The target is the anti-sigma F factor antagonist from Bacillota.

Target sequence: MLKLVTVMKQGVLVVRLTGELDVCGANEFRAVVDEALEASGAKHILLNMQGVSFIDSSGLGVILGRYRHIAPLGGKILVVHLAPQVQRIFELAGLMKILNIYQSEDQALELL

Starting minibinder: MKLTKKQMKEIGEKYTEKNLKARDKSGAELGFDNQFEGFSDEEVEEIKNTKEYKDYVKAYEDFLKVIRSL

Co-folded model of the target and the binder:
Amino acid sequence: MLKLVTVMKQGVLVVRLTGELDVCGANEFRAVVDEALEASGAKHILLNMQGVSFIDSSGLGVILGRYRHIAPLGGKILVVHLAPQVQRIFELAGLMKILNIYQSEDQALELL
Amino acid sequence: MKLTKKQMKEIGEKYTEKNLKARDKSGAELGFDNQFEGFSDEEVEEIKNTKEYKDYVKAYEDFLKVIRSL
């Protein structure tokens, strides 16, 4: 189960995640984030993953799908608070090359 | 023979590259159970016959082996 809270900060869609980015979590992520992007017009997404303990191929796929959508518009995916086990999966999947990793939401917004 | 960290990263980077290329070609949300939702049977067949999708499937299978070895 994945819980999402979305908020706009400085023109960036901030998504705070808790739970698991598995099949069910990825479907919820896609539904909530796509709606929030449409409603806000934002092109940058900041993922706060402090509460995320697990990710599988579905979770990776939904992040890749959002990257594919925003990157041609000059949008970036910013990520903060990766758990070590999730960071390892991101590193192996090659996501570190397409994600922008920061120490905090404030840092990510400052350096954008 | 066991894969090095560098080899595992190369496999993962290839997975990401091929996934993105196959998504660009097909418009499908590859990597989900319902990845072909909204496509006709004929459209799915066309997608599955593309080089991009076939490359993605091979890269995905290789990446799953890496993940399962963790």

Every structure and binding effect described here is computed, and none is measured.

We begin with three binder substitutions: E to R at position 13, E to D at 29, and G to Y at 31. E13, in helix 1, forms a salt bridge with target K97. In the loop, E29 pairs with target R66, and the G31 backbone hydrogen-bonds to target S58. Predicted binding is sharply reduced, so the starting design remains the parent, the best design so far. The variant cannot be placed reliably on the target, and we cannot single out a cause.

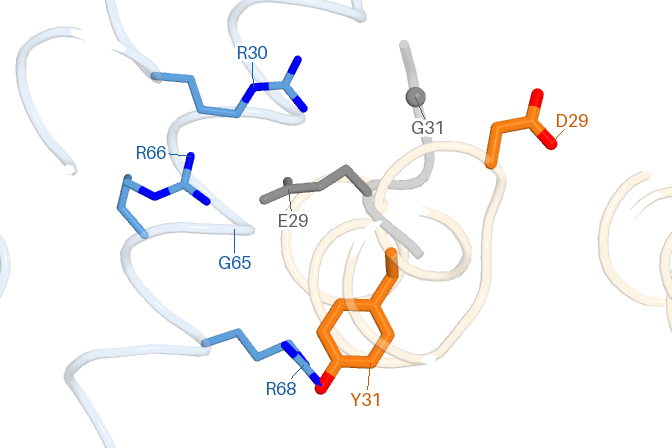
G to Y at 31 and E to D at 29 are overlaid on the parent's pose near target R30 and R66, with old side chains gray, new ones orange and target residues blue. Dashes in these pictures mark polar contacts in a single prediction; only those that persist from model to model count as bonds in the text.

Next comes L to Y at position 20, where the helix 1 leucine rests against target L64 and Y67. The variant is inferior by the score and is dropped. No dependable pose emerges, though tyrosine's polar hydroxyl may suit this hydrophobic contact poorly.

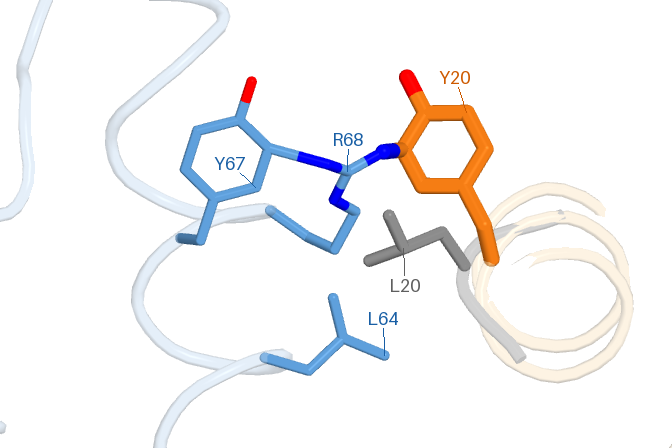
L to Y at position 20 is shown with target L64, Y67 and R68.

Now take L to D at binder position 64, in helix 3, where leucine has no lasting contact with the target. The modelled interface improves greatly, and this variant becomes the parent. The aspartate lies near target D56, a like charge, which hardly explains the gain. Elsewhere, binder M8 and K9 now meet target L92, and binder E13 forms a backbone hydrogen bond with it, so the binder may be seated more favorably overall.

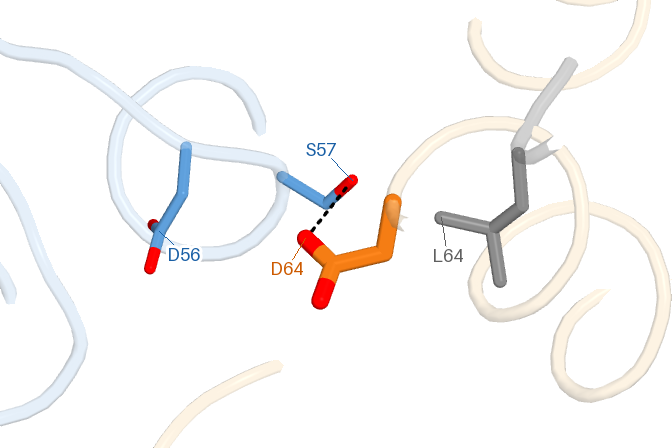
L to D at position 64 appears beside target D56 and S57.

The next variant combines G to Y at position 12, E to Y at 29, and I to T at 67. G12, in helix 1, grazes target L92 and A93, while E29 engages target R30 and R66. I67, in helix 3, lies against target F54, D56 and I89. The combination is computed to be highly unfavorable and is discarded. Without a trustworthy pose, crowding, a lost salt bridge and poorer hydrophobic packing are all possible causes.

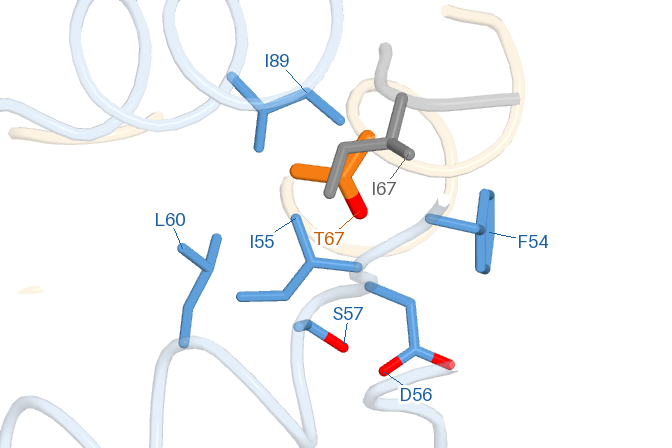
I to T at position 67 is drawn with target F54, D56 and I89.

Consider K to F at position 9, G to W at 12, and I to F at 67. K9, in helix 1, hydrogen-bonds to the backbone of target E91 and touches target L92, and the other two sit as just described. The modelled interface deteriorates badly, so the parent stays. The variant's placement is uncertain, but three new aromatic side chains may be more than this surface can accommodate.

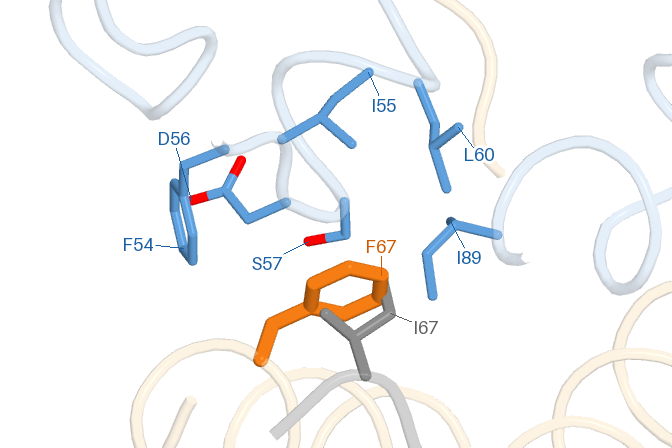
I to F at position 67 is shown near target F54, D56 and I89.

What about F to R at position 63? This helix 3 phenylalanine nestles among target L60, I89, L92 and A93. Predicted binding is greatly reduced, and F63 is kept. We have no reliable structure, but burying a charge in such a nonpolar patch is probably costly.

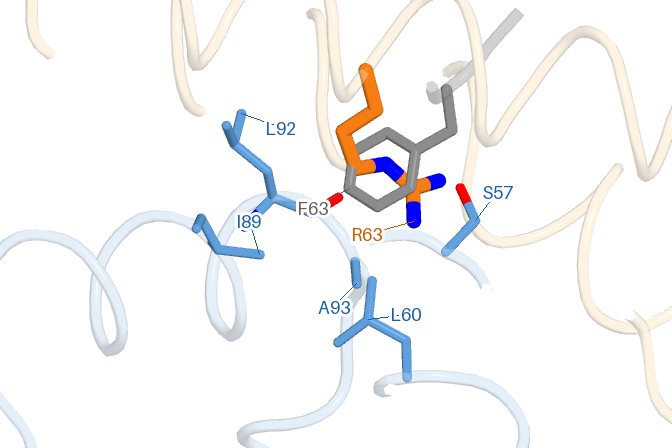
F to R at position 63 appears with target L60, I89, L92 and A93.

Another variant carries G to I at position 12, Y to S at 15, and F to N at 32. G12 lies by target L92 and A93. Y15, also in helix 1, contacts target S57 and L60 and hydrogen-bonds to the target backbone at S57 and G61. Loop residue F32 covers target A26, N27 and R30. The variant is far inferior by the score and is set aside. It has no convincing pose, leaving added bulk at 12 and lost aromatic packing as unconfirmed explanations.

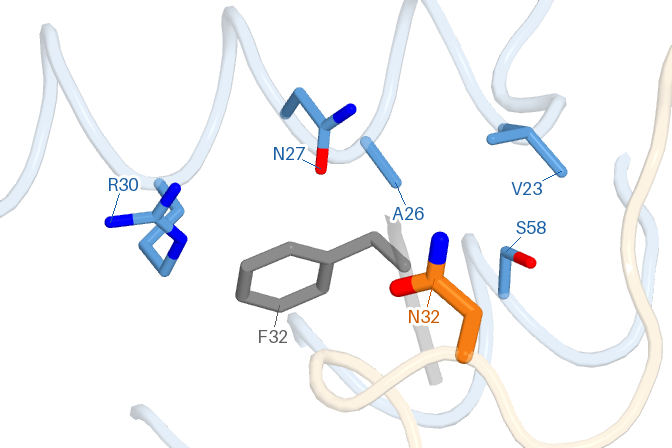
F to N at position 32 is drawn beside target A26, N27 and R30.

We return to E to D at position 29, this time alone. The glutamate leans on target R30 and forms a salt bridge with target R66. Predicted binding is improved, giving us a new parent. The aspartate bridges both arginines, despite the nearby negative charge of target D34. Its shorter side chain probably positions the carboxylate better between them.

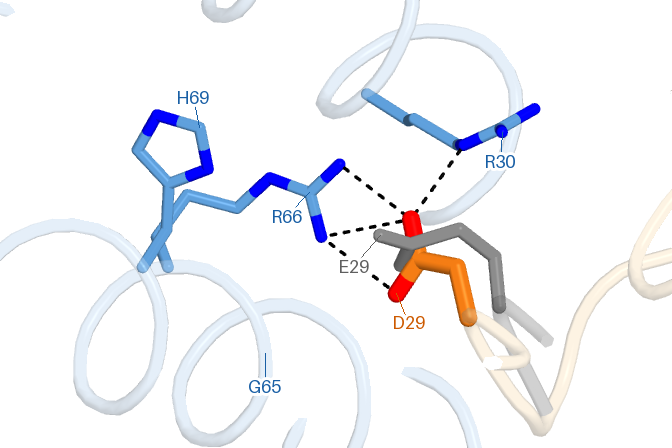
E to D at position 29 is shown with target R30 and R66.

Next are F to S at position 32, N to K at 34, and Y to A at 60. In the loop, F32 touches target A26, N27, R30 and V62, and N34 hydrogen-bonds to target R30. Y60, in helix 3, hydrogen-bonds to target S57 and S58. The set is computed to be favorable, and all three pass into the parent. S32 still meets target A26 and N27, while K34 and A60 only brush the target. Binder R23 and L70 gain contacts with target R68 and R88, respectively. Removing bulk may let the binder settle differently, but the contacts offer no clear explanation and no one substitution can take the credit.

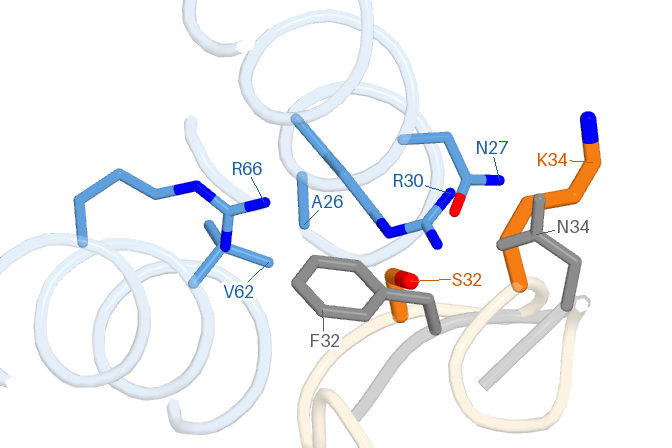
F to S at 32 and N to K at 34 appear near target A26, N27 and R30.

Now Y to F at position 15 removes the hydroxyl from the tyrosine that bonds to the backbone of target S57 and G61. Predicted binding is essentially unchanged, and the parent keeps Y15. The hydrogen bonds disappear while the ring stays against target S57 and L60, suggesting that those bonds add little net benefit.

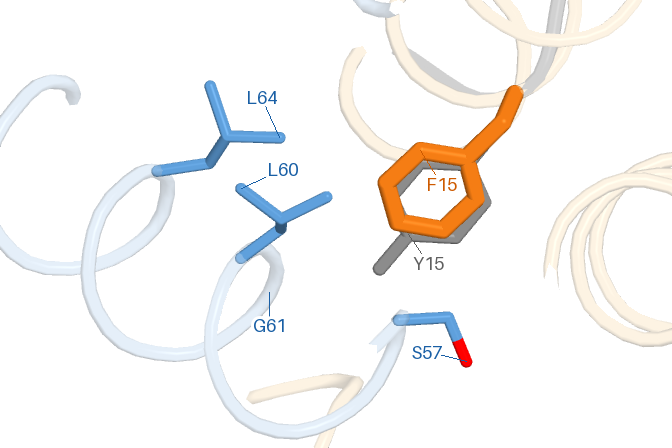
Y to F at position 15 is drawn with target S57, L60 and G61.

Take E to I at position 13, D to I at 24, and D to P at 29. E13 shares a backbone hydrogen bond with target L92. D24, in helix 1, pairs with target R68, and D29 with target R30 and R66. Here the modelled interface deteriorates severely, and the parent stands. I13 preserves the backbone bond, but I24 and P29 merely touch target R68 and R30. The lost salt bridges are a likely cause, although proline may also distort the loop.

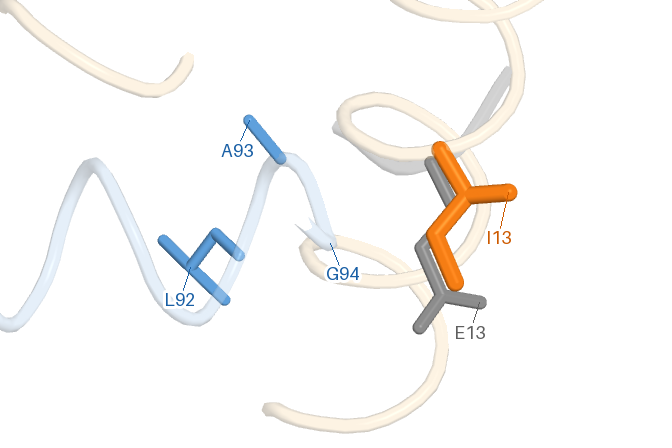
E to I at position 13 is shown beside target L92, A93 and G94.

With L to F at position 20, we revisit a leucine that now contacts target L64 and R68. The substitution is computed to be about neutral and is not retained. The ring also reaches target Y67 and I98, but binder R23 loses contact with target R68, and binder G31 loses its bond to target S58. Gains and losses may cancel.

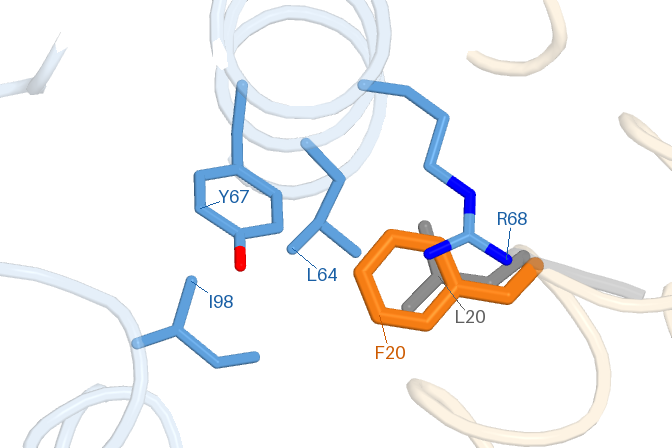
L to F at position 20 appears among target L64, Y67, R68 and I98.

Then we have N to S at position 19, F to A at 63, and D to A at 64. N19, in helix 1, rests on target L64, and F63 occupies the patch around target L60 and I89. In this parent, D64 hydrogen-bonds to both the backbone and side chain of target S57. Predicted binding is strongly reduced, and the variant is dropped. S19 scarcely reaches target L64, and neither alanine holds a contact. Lost packing and hydrogen bonds probably contribute, in proportions we cannot separate.

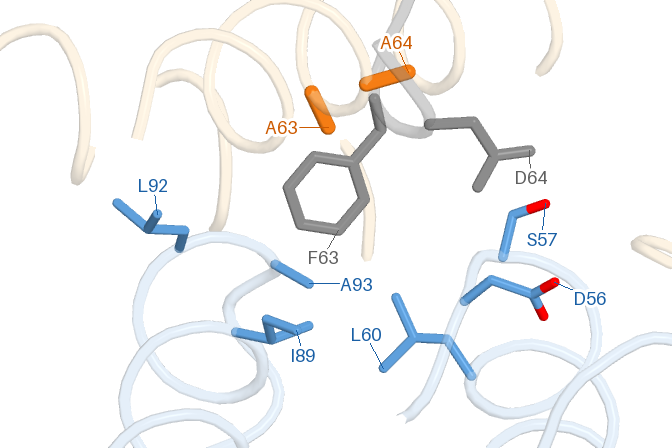
F to A at 63 and D to A at 64 are drawn with target S57, L60, I89 and L92.

Within helix 1, we try K to E at position 9, Y to F at 15, and E to K at 17. K9 bonds to the target backbone at E91 and Y15 does so at S57 and G61, while E17 has no consistent partner. By the score, the variant is about level with the parent, which stays. E9 touches target L92, F15 retains the ring contacts, and K17 remains unengaged. The lost hydrogen bonds again look dispensable.

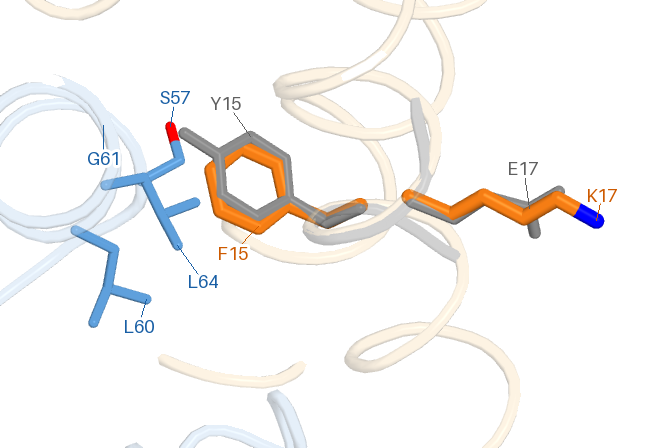
Y to F at 15 and E to K at 17 are shown with target S57, L60, G61 and L64.

A to S at position 60 alters a residue that only skims target S57. Predicted binding is virtually unchanged, so alanine remains. Serine is just as peripheral, and its hydroxyl apparently finds no useful partner.

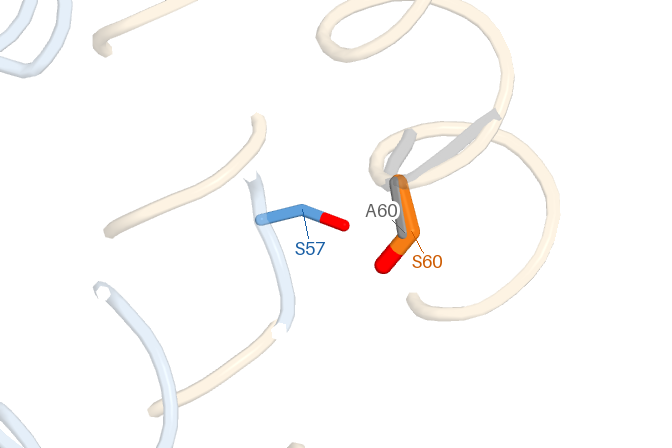
A to S at position 60 appears next to target S57.

F to L at position 63 replaces the ring lying against target L60, I89, L92 and A93. This is computed to be roughly neutral, and the parent keeps F63. Leucine contacts target S57 instead, so the contacts do not explain the tolerance, though staying nonpolar may be enough.

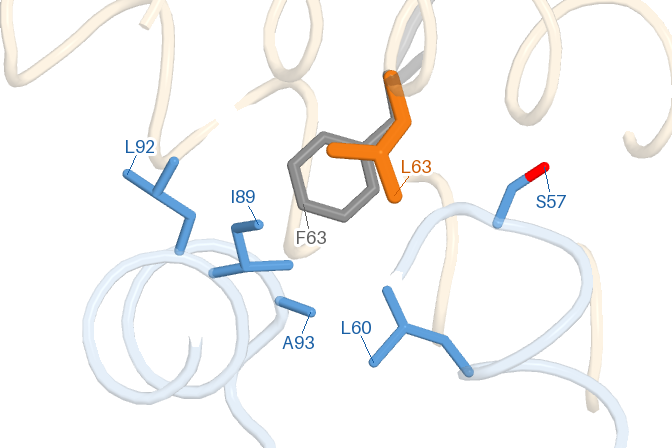
F to L at position 63 is drawn with target S57, L60, I89, L92 and A93.

The best design in the series is far superior to the start by the score, and its interface is confidently predicted. It carries E to D at position 29, F to S at 32, N to K at 34, Y to A at 60, and L to D at 64.

Final sequence: MKLTKKQMKEIGEKYTEKNLKARDKSGADLGSDKQFEGFSDEEVEEIKNTKEYKDYVKAAEDFDKVIRSL

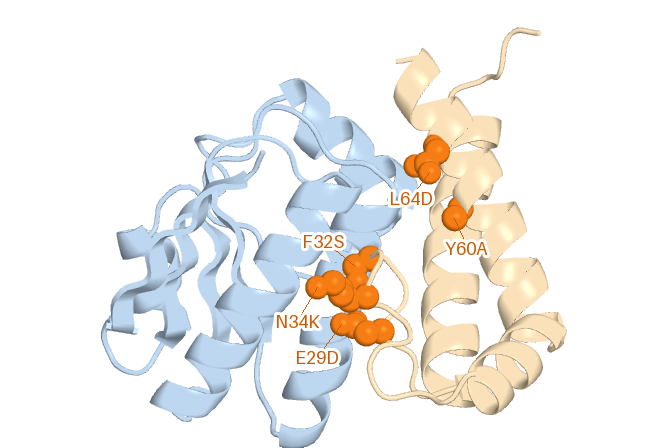
The whole final complex shows the target in pale blue and the binder in pale orange, with side chains that differ from the start as orange spheres.

So what does this target want? The predictions favor aspartate at binder position 64, beside target S57, where it gives the largest gain. They also favor acidic side chains facing the target's arginines: aspartate at 29 for R30 and R66, and probably an acid at 24 for R68.

Nonpolar contacts carry much of the remaining modelled interface. Phenylalanine or leucine serves at binder position 63, near target L60 and L92, and at 20, against target L64. Either tyrosine or phenylalanine suits 15, and isoleucine at 67 covers target F54 and I89. Small residues at 32 and 60 with lysine at 34 are favored as a set.

The predictions argue against arginine at 63 and tyrosine at 20. They also suggest caution about enlarging G12, replacing I67, shrinking Y15 or removing the acids at 24 and 29, although that evidence comes only from combined substitutions.